# Side-chain changes in an antibody Fv against an OmpR/PhoB-type domain

The target was an OmpR/PhoB-type domain-containing protein from Bacillales, possibly just one domain of it.

Target sequence: MYLDKDCYLDVSQEVLVKRGLRIHFSRIQFRILERLAQDICRPVSSEEIIAYAWGPHSLVSKDELYVYINRIRNRLEDNPKKPKYLLSVRGYGYILFQRVKDTDLLKKH

Starting Fv, with heavy and light chains each numbered sequentially: VH: QVQLQESGPGLVKPSQTLSLTCSFSGFSLSDLIMSVGWIRQPSGKGLEWLAHIYYDDEKDYNPSLKSRLTISKDTSKNQVSLKITSVTAADTAVYFCARTVTPTDYFQSWGQGTLVTVSS VL: DIQMTQSTSSLSASVGDRVTITCRASQSISNDLNWYQQKPGKAVKLLIYWANYLESGVPSRFSGSGSGTDYTLTISSLQQEDFATYFCQQDYDDSLTFGQGTKLEIK

Here is the predicted structure of the unmutated complex.
Amino acid sequence: MYLDKDCYLDVSQEVLVKRGLRIHFSRIQFRILERLAQDICRPVSSEEIIAYAWGPHSLVSKDELYVYINRIRNRLEDNPKKPKYLLSVRGYGYILFQRVKDTDLLKKH
Amino acid sequence: QVQLQESGPGLVKPSQTLSLTCSFSGFSLSDLIMSVGWIRQPSGKGLEWLAHIYYDDEKDYNPSLKSRLTISKDTSKNQVSLKITSVTAADTAVYFCARTVTPTDYFQSWGQGTLVTVSS
Amino acid sequence: DIQMTQSTSSLSASVGDRVTITCRASQSISNDLNWYQQKPGKAVKLLIYWANYLESGVPSRFSGSGSGTDYTLTISSLQQEDFATYFCQQDYDDSLTFGQGTKLEIK
């Protein structure tokens, strides 16, 4: 799955290829990305992300999820202070965006 | 389908507050990724970004003008307002509103603009 | 603030010419660079976003390129309707800035 022309998420191999470099995530970080990718360009609730990444009976808090989101952003984003791929949806959860093919995927029709 | 239209006073006296309204259709600021920004252009000059308001009521202001700017929204009316306090002749410009879609702040759809003149 | 510089304020060209307009950022902006067209009395149009993506409905003679600090807008075969002012704009940070514009005039 391409996030950008030079940024590819390989869900089957559990790696990110960015500008030709393979970037590995921890198991939990990758599960978070995998869940977001299943609904690419659509918001996913924090509760759903936590249940997928840590399991449906997990006691992991939204604050702990936020720590993992920031760790993912540091590897994924060109400017982690203004993310372009992994965004917060305040009061709800997170969304993973693509910057390829392009305006049709960002429009909600 | 997306349309934006600016309205303003046309003429404002120095030291007064300039108030602008952007009325829009074809999208809503209750949608989780939408935002509206204001841009101005003095006659014969370039474009200057003023402010942005996002769906979640987060706001960004041009740092050089921040002390004089207030942006707000009325989601139920599909309106965004901008106020500029203590205006001078330097605030004479055409004022545009424009829509963006998060995560990026490129201005995909623009209004036609409204001229505001600051004169005694 | 990230300063955006369009070194050419005015450019003369003829219909059919290949035209290149340049834009330089004061720091790297990771392709967060957009191009706009402005004609007198008309709404501003987005042409190119993310340095090299063509907005829907924009003719294919328009293209964008560049990376880091240096970006270009190219019109491959200039048409009569392309005489306008062109602005670059960065959205890398939350303090959005435009270049001062390049006016493309008929020769």

All structures and shifts in binding were computed predictions, and none was checked by experiment.

## Step 1: Light Y53K

Light Y53K left the binder's predicted hold on the target far looser than at the start. In CDR-L2, light Tyr53 had rested against target Lys5 and Val100 and hydrogen-bonded to the backbone of target Arg99. With lysine, the binder could not be placed reliably. Losing the ring and adding positive charge beside basic residues may both have hurt. The starting design remained the current lead.

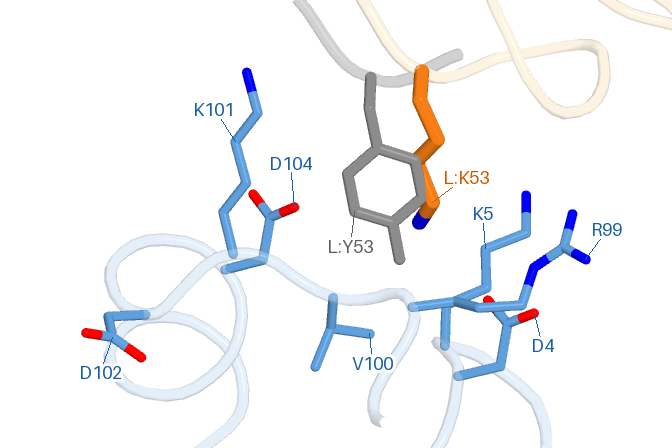
Light Y53K near target Lys5, Arg99, Val100 and Lys101, with the old side chain gray, the new one orange and target residues blue. In every panel, a dashed line is a polar contact in that particular model; only those that persist from model to model count as bonds in the text.

## Step 2: Light A51D

With the current lead as the baseline, light A51D sharply lowered predicted affinity and was dropped. Light Ala51 had made no lasting target contact, and the variant had no dependable binding geometry, so contacts did not explain the loss. A larger, charged side chain may have distorted CDR-L2.

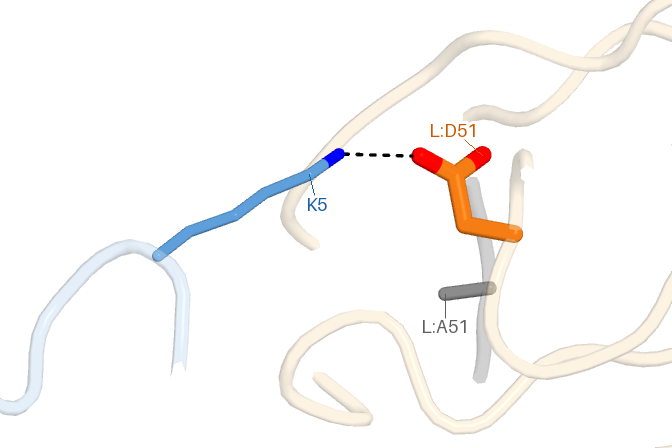
Light A51D, shown with target Lys5.

## Step 3: Light Y92F

The light Y92F substitution enhanced predicted affinity and was carried forward. Like the tyrosine, light Phe92 in CDR-L3 lay against target Asn79 and bonded to it through the backbone, but it also reached target Asp78. Nearby, light Asp94 gained a salt bridge to target Lys82, while light Asp93 lost its backbone hydrogen bond to that lysine. Removing the hydroxyl perhaps let the ring settle more closely against the target loop.

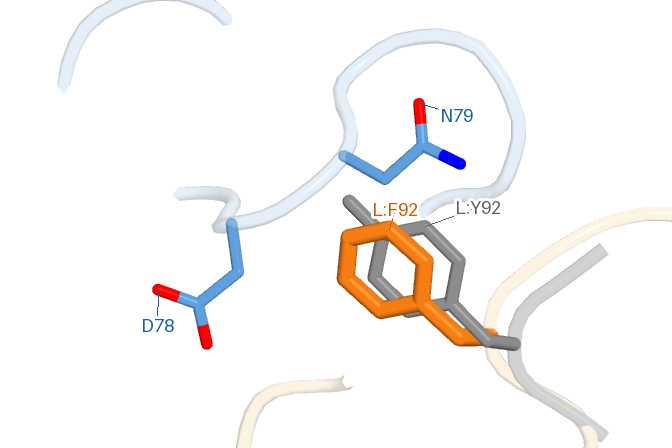
Light Y92F beside target Asp78 and Asn79.

## Step 4: Heavy D56E

Modelled binding after heavy D56E moved neither up nor down appreciably, and the current lead stood. Heavy Asp56 in CDR-H2 had engaged target Arg90 through packing, a salt bridge and a backbone hydrogen bond. The longer glutamate kept only the packing, suggesting that those polar contacts contributed little overall.

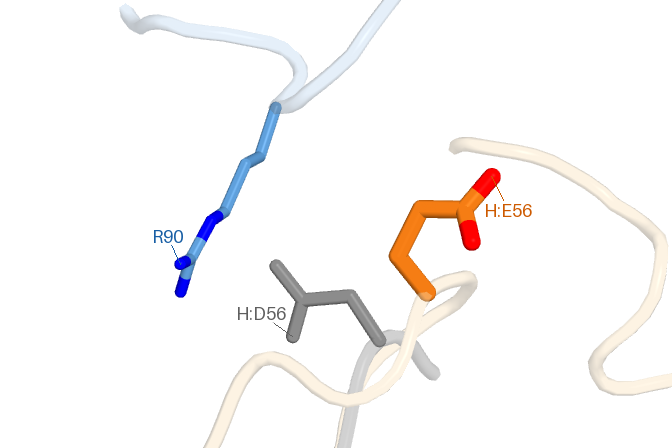
Heavy D56E next to target Arg90.

## Step 5: Heavy T104D and light N52D

Predicted binding with heavy T104D and light N52D improved, and both joined the current lead. Heavy Thr104 had only grazed target Lys84, whereas the aspartate formed a salt bridge with target Arg99. Light Asn52 had brushed target Lys5, and its replacement formed a salt bridge there. Light Tyr53 meanwhile lost its bond to the backbone of target Arg99. Charge complementarity probably explained the gain, although neither change could be credited alone.

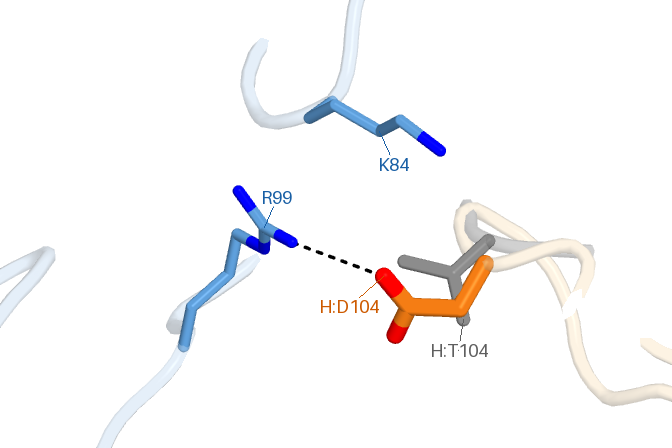
Heavy T104D with target Lys84 and Arg99.

## Step 6: Heavy E58Y

Heavy E58Y left the computed hold on the target about as it was and was not kept. Heavy Glu58 had formed a salt bridge with target Arg90. Tyrosine leaned against the arginine instead, while heavy Asp56 picked up a salt bridge to it. The neighbouring acid may have compensated for the missing charge.

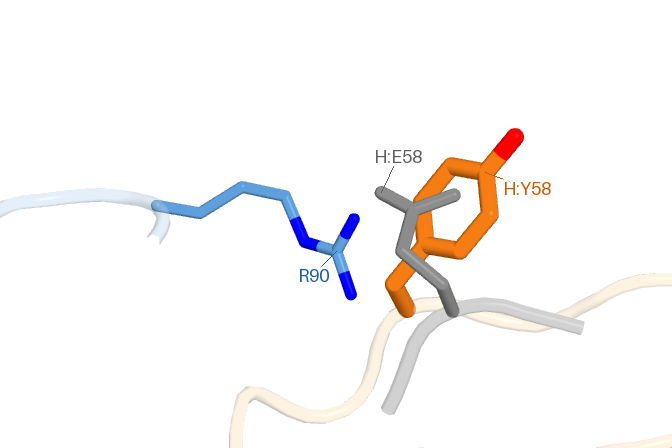
Heavy E58Y beside target Arg90.

## Step 7: Heavy D105W and light F92R

Against the current lead, heavy D105W with light F92R greatly lowered predicted affinity, and the pair was discarded. Heavy Trp105 replaced a salt bridge to target Lys82 with packing against target Lys82 and Lys84, and heavy Asp104 gained a bridge to the latter. Light Arg92 paired with target Asp78, but lost the phenylalanine's contacts with target Asn79 and approached the like charge of target Arg19. Light Ser30 also lost touch with target Asp78. Repulsion and lost contacts plausibly outweighed the new bridges, but this step alone could not apportion the damage.

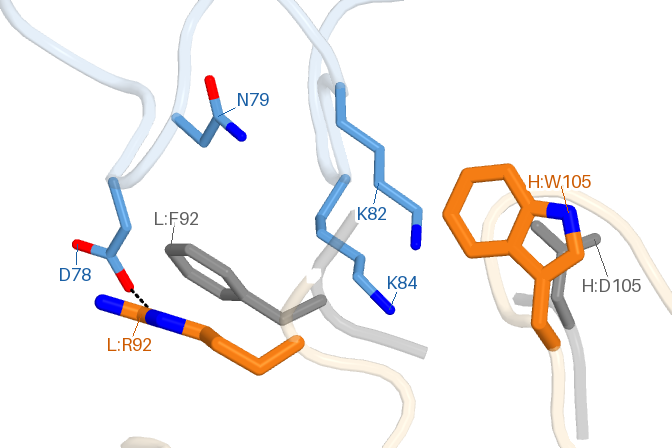
Light F92R and heavy D105W among target Asp78, Asn79, Lys82 and Lys84.

## Step 8: Heavy L32Q

The heavy L32Q substitution was roughly neutral for predicted affinity, so leucine stayed. In CDR-H1, heavy Leu32 had nestled against target Pro43 and Val89, whereas the polar glutamine found no stable partner. Heavy Glu58 lost its salt bridge to target Arg90, and heavy Asp56 gained a hydrogen bond to that residue's backbone. The small hydrophobic contact appeared dispensable.

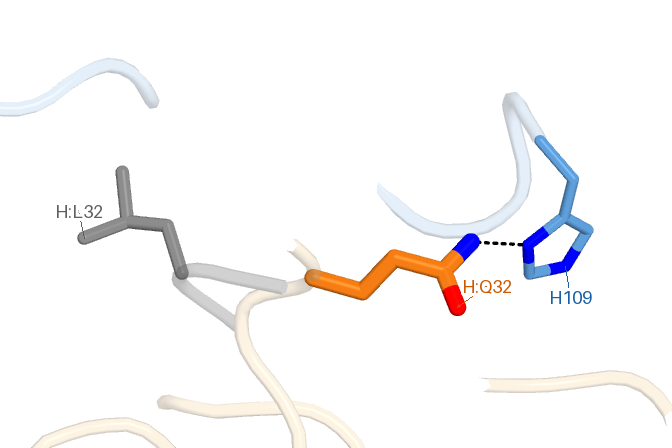
Heavy L32Q with target His109, the old binder overlaid on the new pose.

## Step 9: Light D32R

Per the model, binding after light D32R moved steeply downward, and the current lead was retained. Light Asp32 in CDR-L1 had formed a salt bridge with target Arg99. With arginine, no trustworthy arrangement of the complex emerged. Reversing the charge likely turned attraction into repulsion, and the longer side chain may have added crowding.

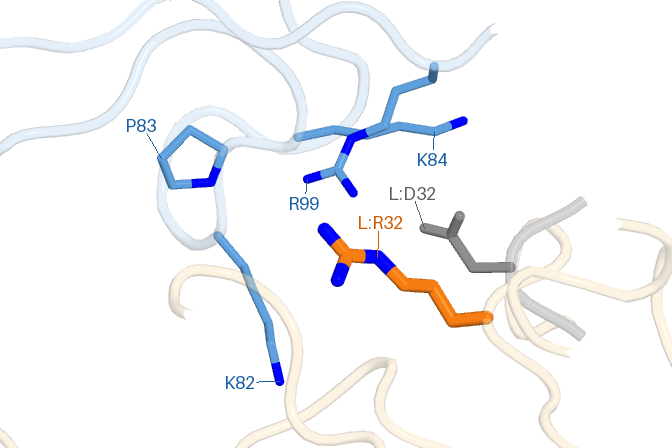
Light D32R with target Lys82, Pro83, Lys84 and Arg99.

## Step 10: Heavy P103V and light Y53N

Computed binding with heavy P103V and light Y53N worsened markedly, and neither was kept. In CDR-H3, heavy Pro103 had fitted against target Lys84, Leu87 and Phe97, while valine reached only the leucine. Light Tyr53 had contacted target Lys5, Lys101 and Asp104, hydrogen-bonding to the last, which asparagine merely skimmed. A new backbone bond from light Leu54 to target Lys101 evidently did not compensate. Both rings seemed to supply useful packing, though their separate contributions were unresolved.

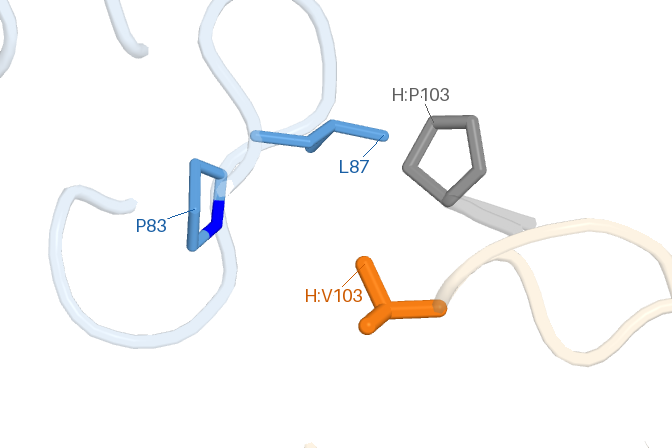
Heavy P103V near target Pro83 and Leu87, the old binder overlaid on the new pose.

## Step 11: Heavy Y55N

Heavy Y55N left the predicted grip much like that of the current lead, which stayed in place. Heavy Tyr55 had made only glancing contact with target Ser88, Val89 and Arg90, and the smaller asparagine made none consistently. This ring probably contributed too little for its removal to matter.

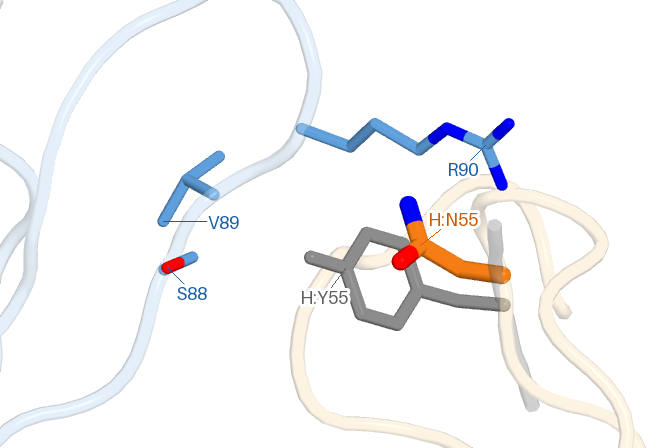
Heavy Y55N with target Ser88, Val89 and Arg90.

## Step 12: Light S95P

Relative to the current lead, light S95P raised predicted affinity and was adopted. Neither serine nor proline held a steady contact with the target. Their CDR-L3 neighbours gained some, however: light Asp93 hydrogen-bonded to target Asn79, and light Asp94 settled against target Lys82. Proline restricts backbone rotation, so it may have favored a loop shape that presented these aspartates well.

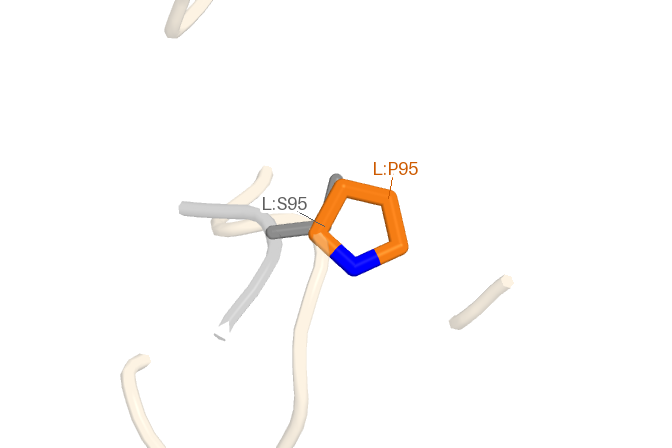
Light S95P, with no target residue near enough to be drawn.

## Step 13: Light N31D and light D91S

The light N31D and D91S substitutions together reduced predicted affinity and were set aside. Light Ser91 preserved the backbone hydrogen bond to target Lys84 but lacked the aspartate's salt bridge. Light position 31 merely exchanged a faint contact with target Lys5 for one with target Arg99. Elsewhere, heavy Thr102 parted from target Phe97, heavy Asp56 gained a backbone bond to target Arg90, and light Tyr53 met target Lys5. An acid without a firm partner apparently could not replace a paired one, although neither change was tested alone.

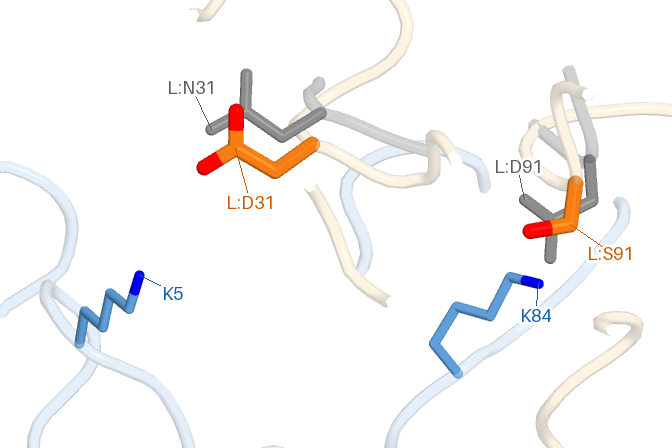
Light D91S and N31D with target Lys5 and Lys84.

## Step 14: Heavy I33L

Modelled binding after heavy I33L moved upward, making this variant the current lead. Both isoleucine and leucine sat against Phe97 on a target strand. Heavy Pro103 gained a backbone hydrogen bond to target Lys84, and light Tyr53 gained contact with target Lys5. Packing was lost between heavy Thr102 and target Phe97, and between heavy Asp105 and target Lys82. Leucine's different branching may have eased the fit, but these mixed shifts gave no clear explanation.

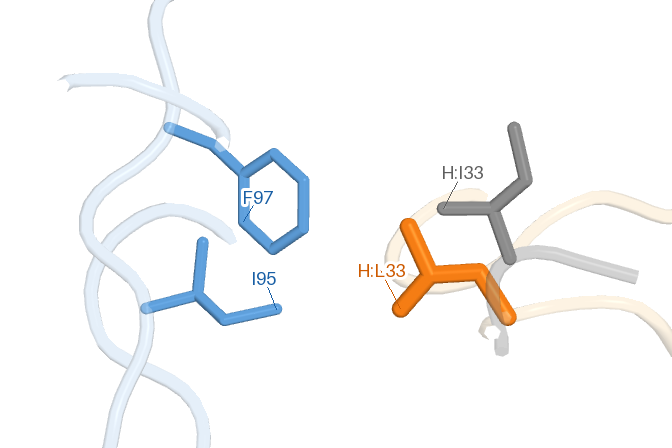
Heavy I33L beside target Ile95 and Phe97.

## Step 15: Heavy D105T

Predicted binding with heavy D105T held about level, and aspartate was retained. The salt bridge to target Lys82 gave way to a hydrogen bond and packing with the same lysine, while heavy Pro103 lost its backbone bond to target Lys84. Threonine's hydroxyl and methyl groups seemed adequate substitutes for the charge.

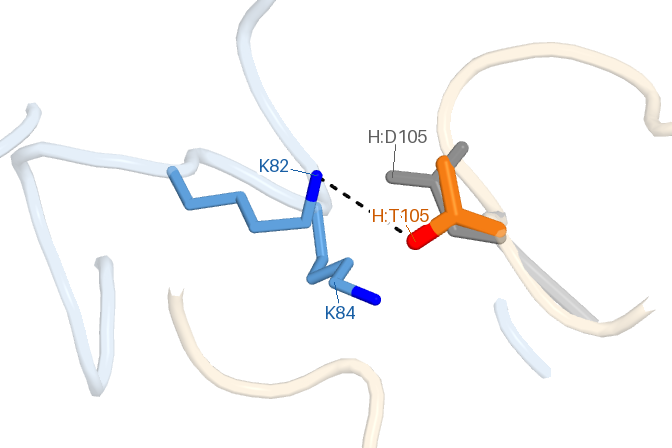
Heavy D105T near target Lys82 and Lys84.

## Step 16: Heavy P103I and light F92Q

Heavy P103I with light F92Q left the predicted hold far looser than the current lead's, and both were rejected. Heavy Ile103 still touched target Leu87 and Phe97 but lost proline's packing and backbone bond with target Lys84. Light Gln92 kept the backbone bond to target Asn79 but lost the ring's packing against target Asp78 and Asn79. Heavy Asp104 gained a salt bridge to target Lys84. Poorer shape fit at one or both sites probably outweighed it.

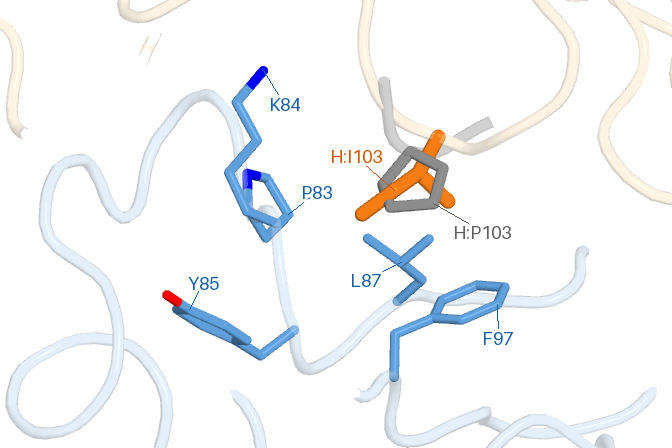
Heavy P103I among target Pro83, Lys84, Tyr85, Leu87 and Phe97.

## Step 17: Heavy D105W

Heavy D105W alone kept predicted affinity near that of the current lead and was not adopted. Tryptophan gave up the salt bridge to target Lys82 and lay against target Lys82 and Lys84. Light Asp32 gained a bridge to target Lys84, while heavy Pro103 lost its backbone bond to that lysine and heavy Asp104 lost its bridge to target Arg99. As with threonine, other contacts appeared able to replace the charge. This pointed to light F92R as the likelier cause of the loss in step 7, although the lead had changed since then.

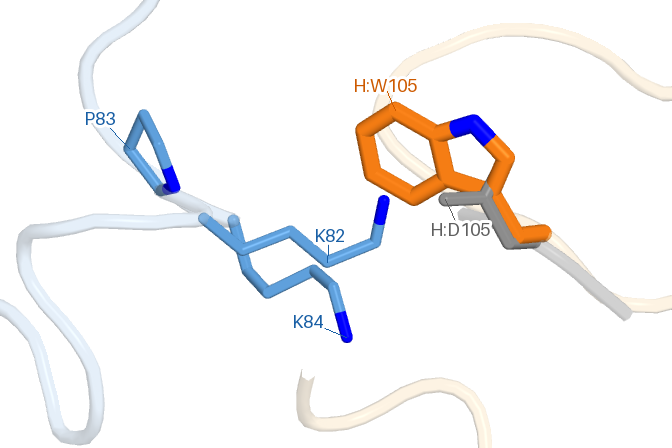
Heavy D105W with target Lys82, Pro83 and Lys84.

## The best design

The variant from step 14 ranked best overall, with a confidently modelled interface and far stronger predicted binding than the start. It carried heavy I33L and T104D together with light N52D, Y92F and S95P.

Final sequence: VH: QVQLQESGPGLVKPSQTLSLTCSFSGFSLSDLLMSVGWIRQPSGKGLEWLAHIYYDDEKDYNPSLKSRLTISKDTSKNQVSLKITSVTAADTAVYFCARTVTPDDYFQSWGQGTLVTVSS VL: DIQMTQSTSSLSASVGDRVTITCRASQSISNDLNWYQQKPGKAVKLLIYWADYLESGVPSRFSGSGSGTDYTLTISSLQQEDFATYFCQQDFDDPLTFGQGTKLEIK

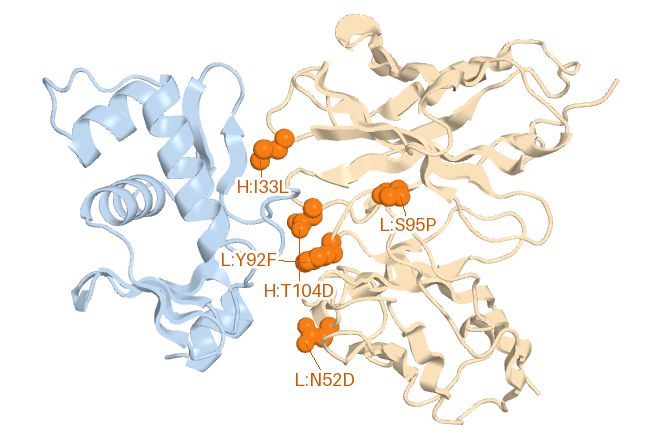
The whole final complex, with the target pale blue, the binder pale orange and side chains that differ from the start as orange spheres.

## What the predictions favored

The predictions favored acids placed directly against the target's basic loops. Light Asp32 and heavy Asp104 paired with target Arg99, light Asp52 with target Lys5, light Asp91 with target Lys84, and light Asp94 and heavy Asp105 with target Lys82.

They also favored closely fitting rings and hydrophobic side chains: light Phe92 against target Asp78 and Asn79, light Tyr53 against target Lys5, Lys101 and Asp104, heavy Pro103 against target Lys84, Leu87 and Phe97, and heavy Leu33 against target Phe97. Light Pro95 seemed to help indirectly. Support for heavy positions 103 and 104 and light positions 52 and 91 came only from paired changes. Light Tyr49 and Trp50 also contacted target Lys101 but were never varied.

Heavy positions 32, 55, 56, 58 and 105 tolerated the single changes tried, so not every salt bridge or packing contact mattered equally. The predictions argued against positive charge at light positions 32, 53 and probably 92, against aspartate in place of the small light Ala51, and against giving up the rings at heavy 103, light 53 and light 92.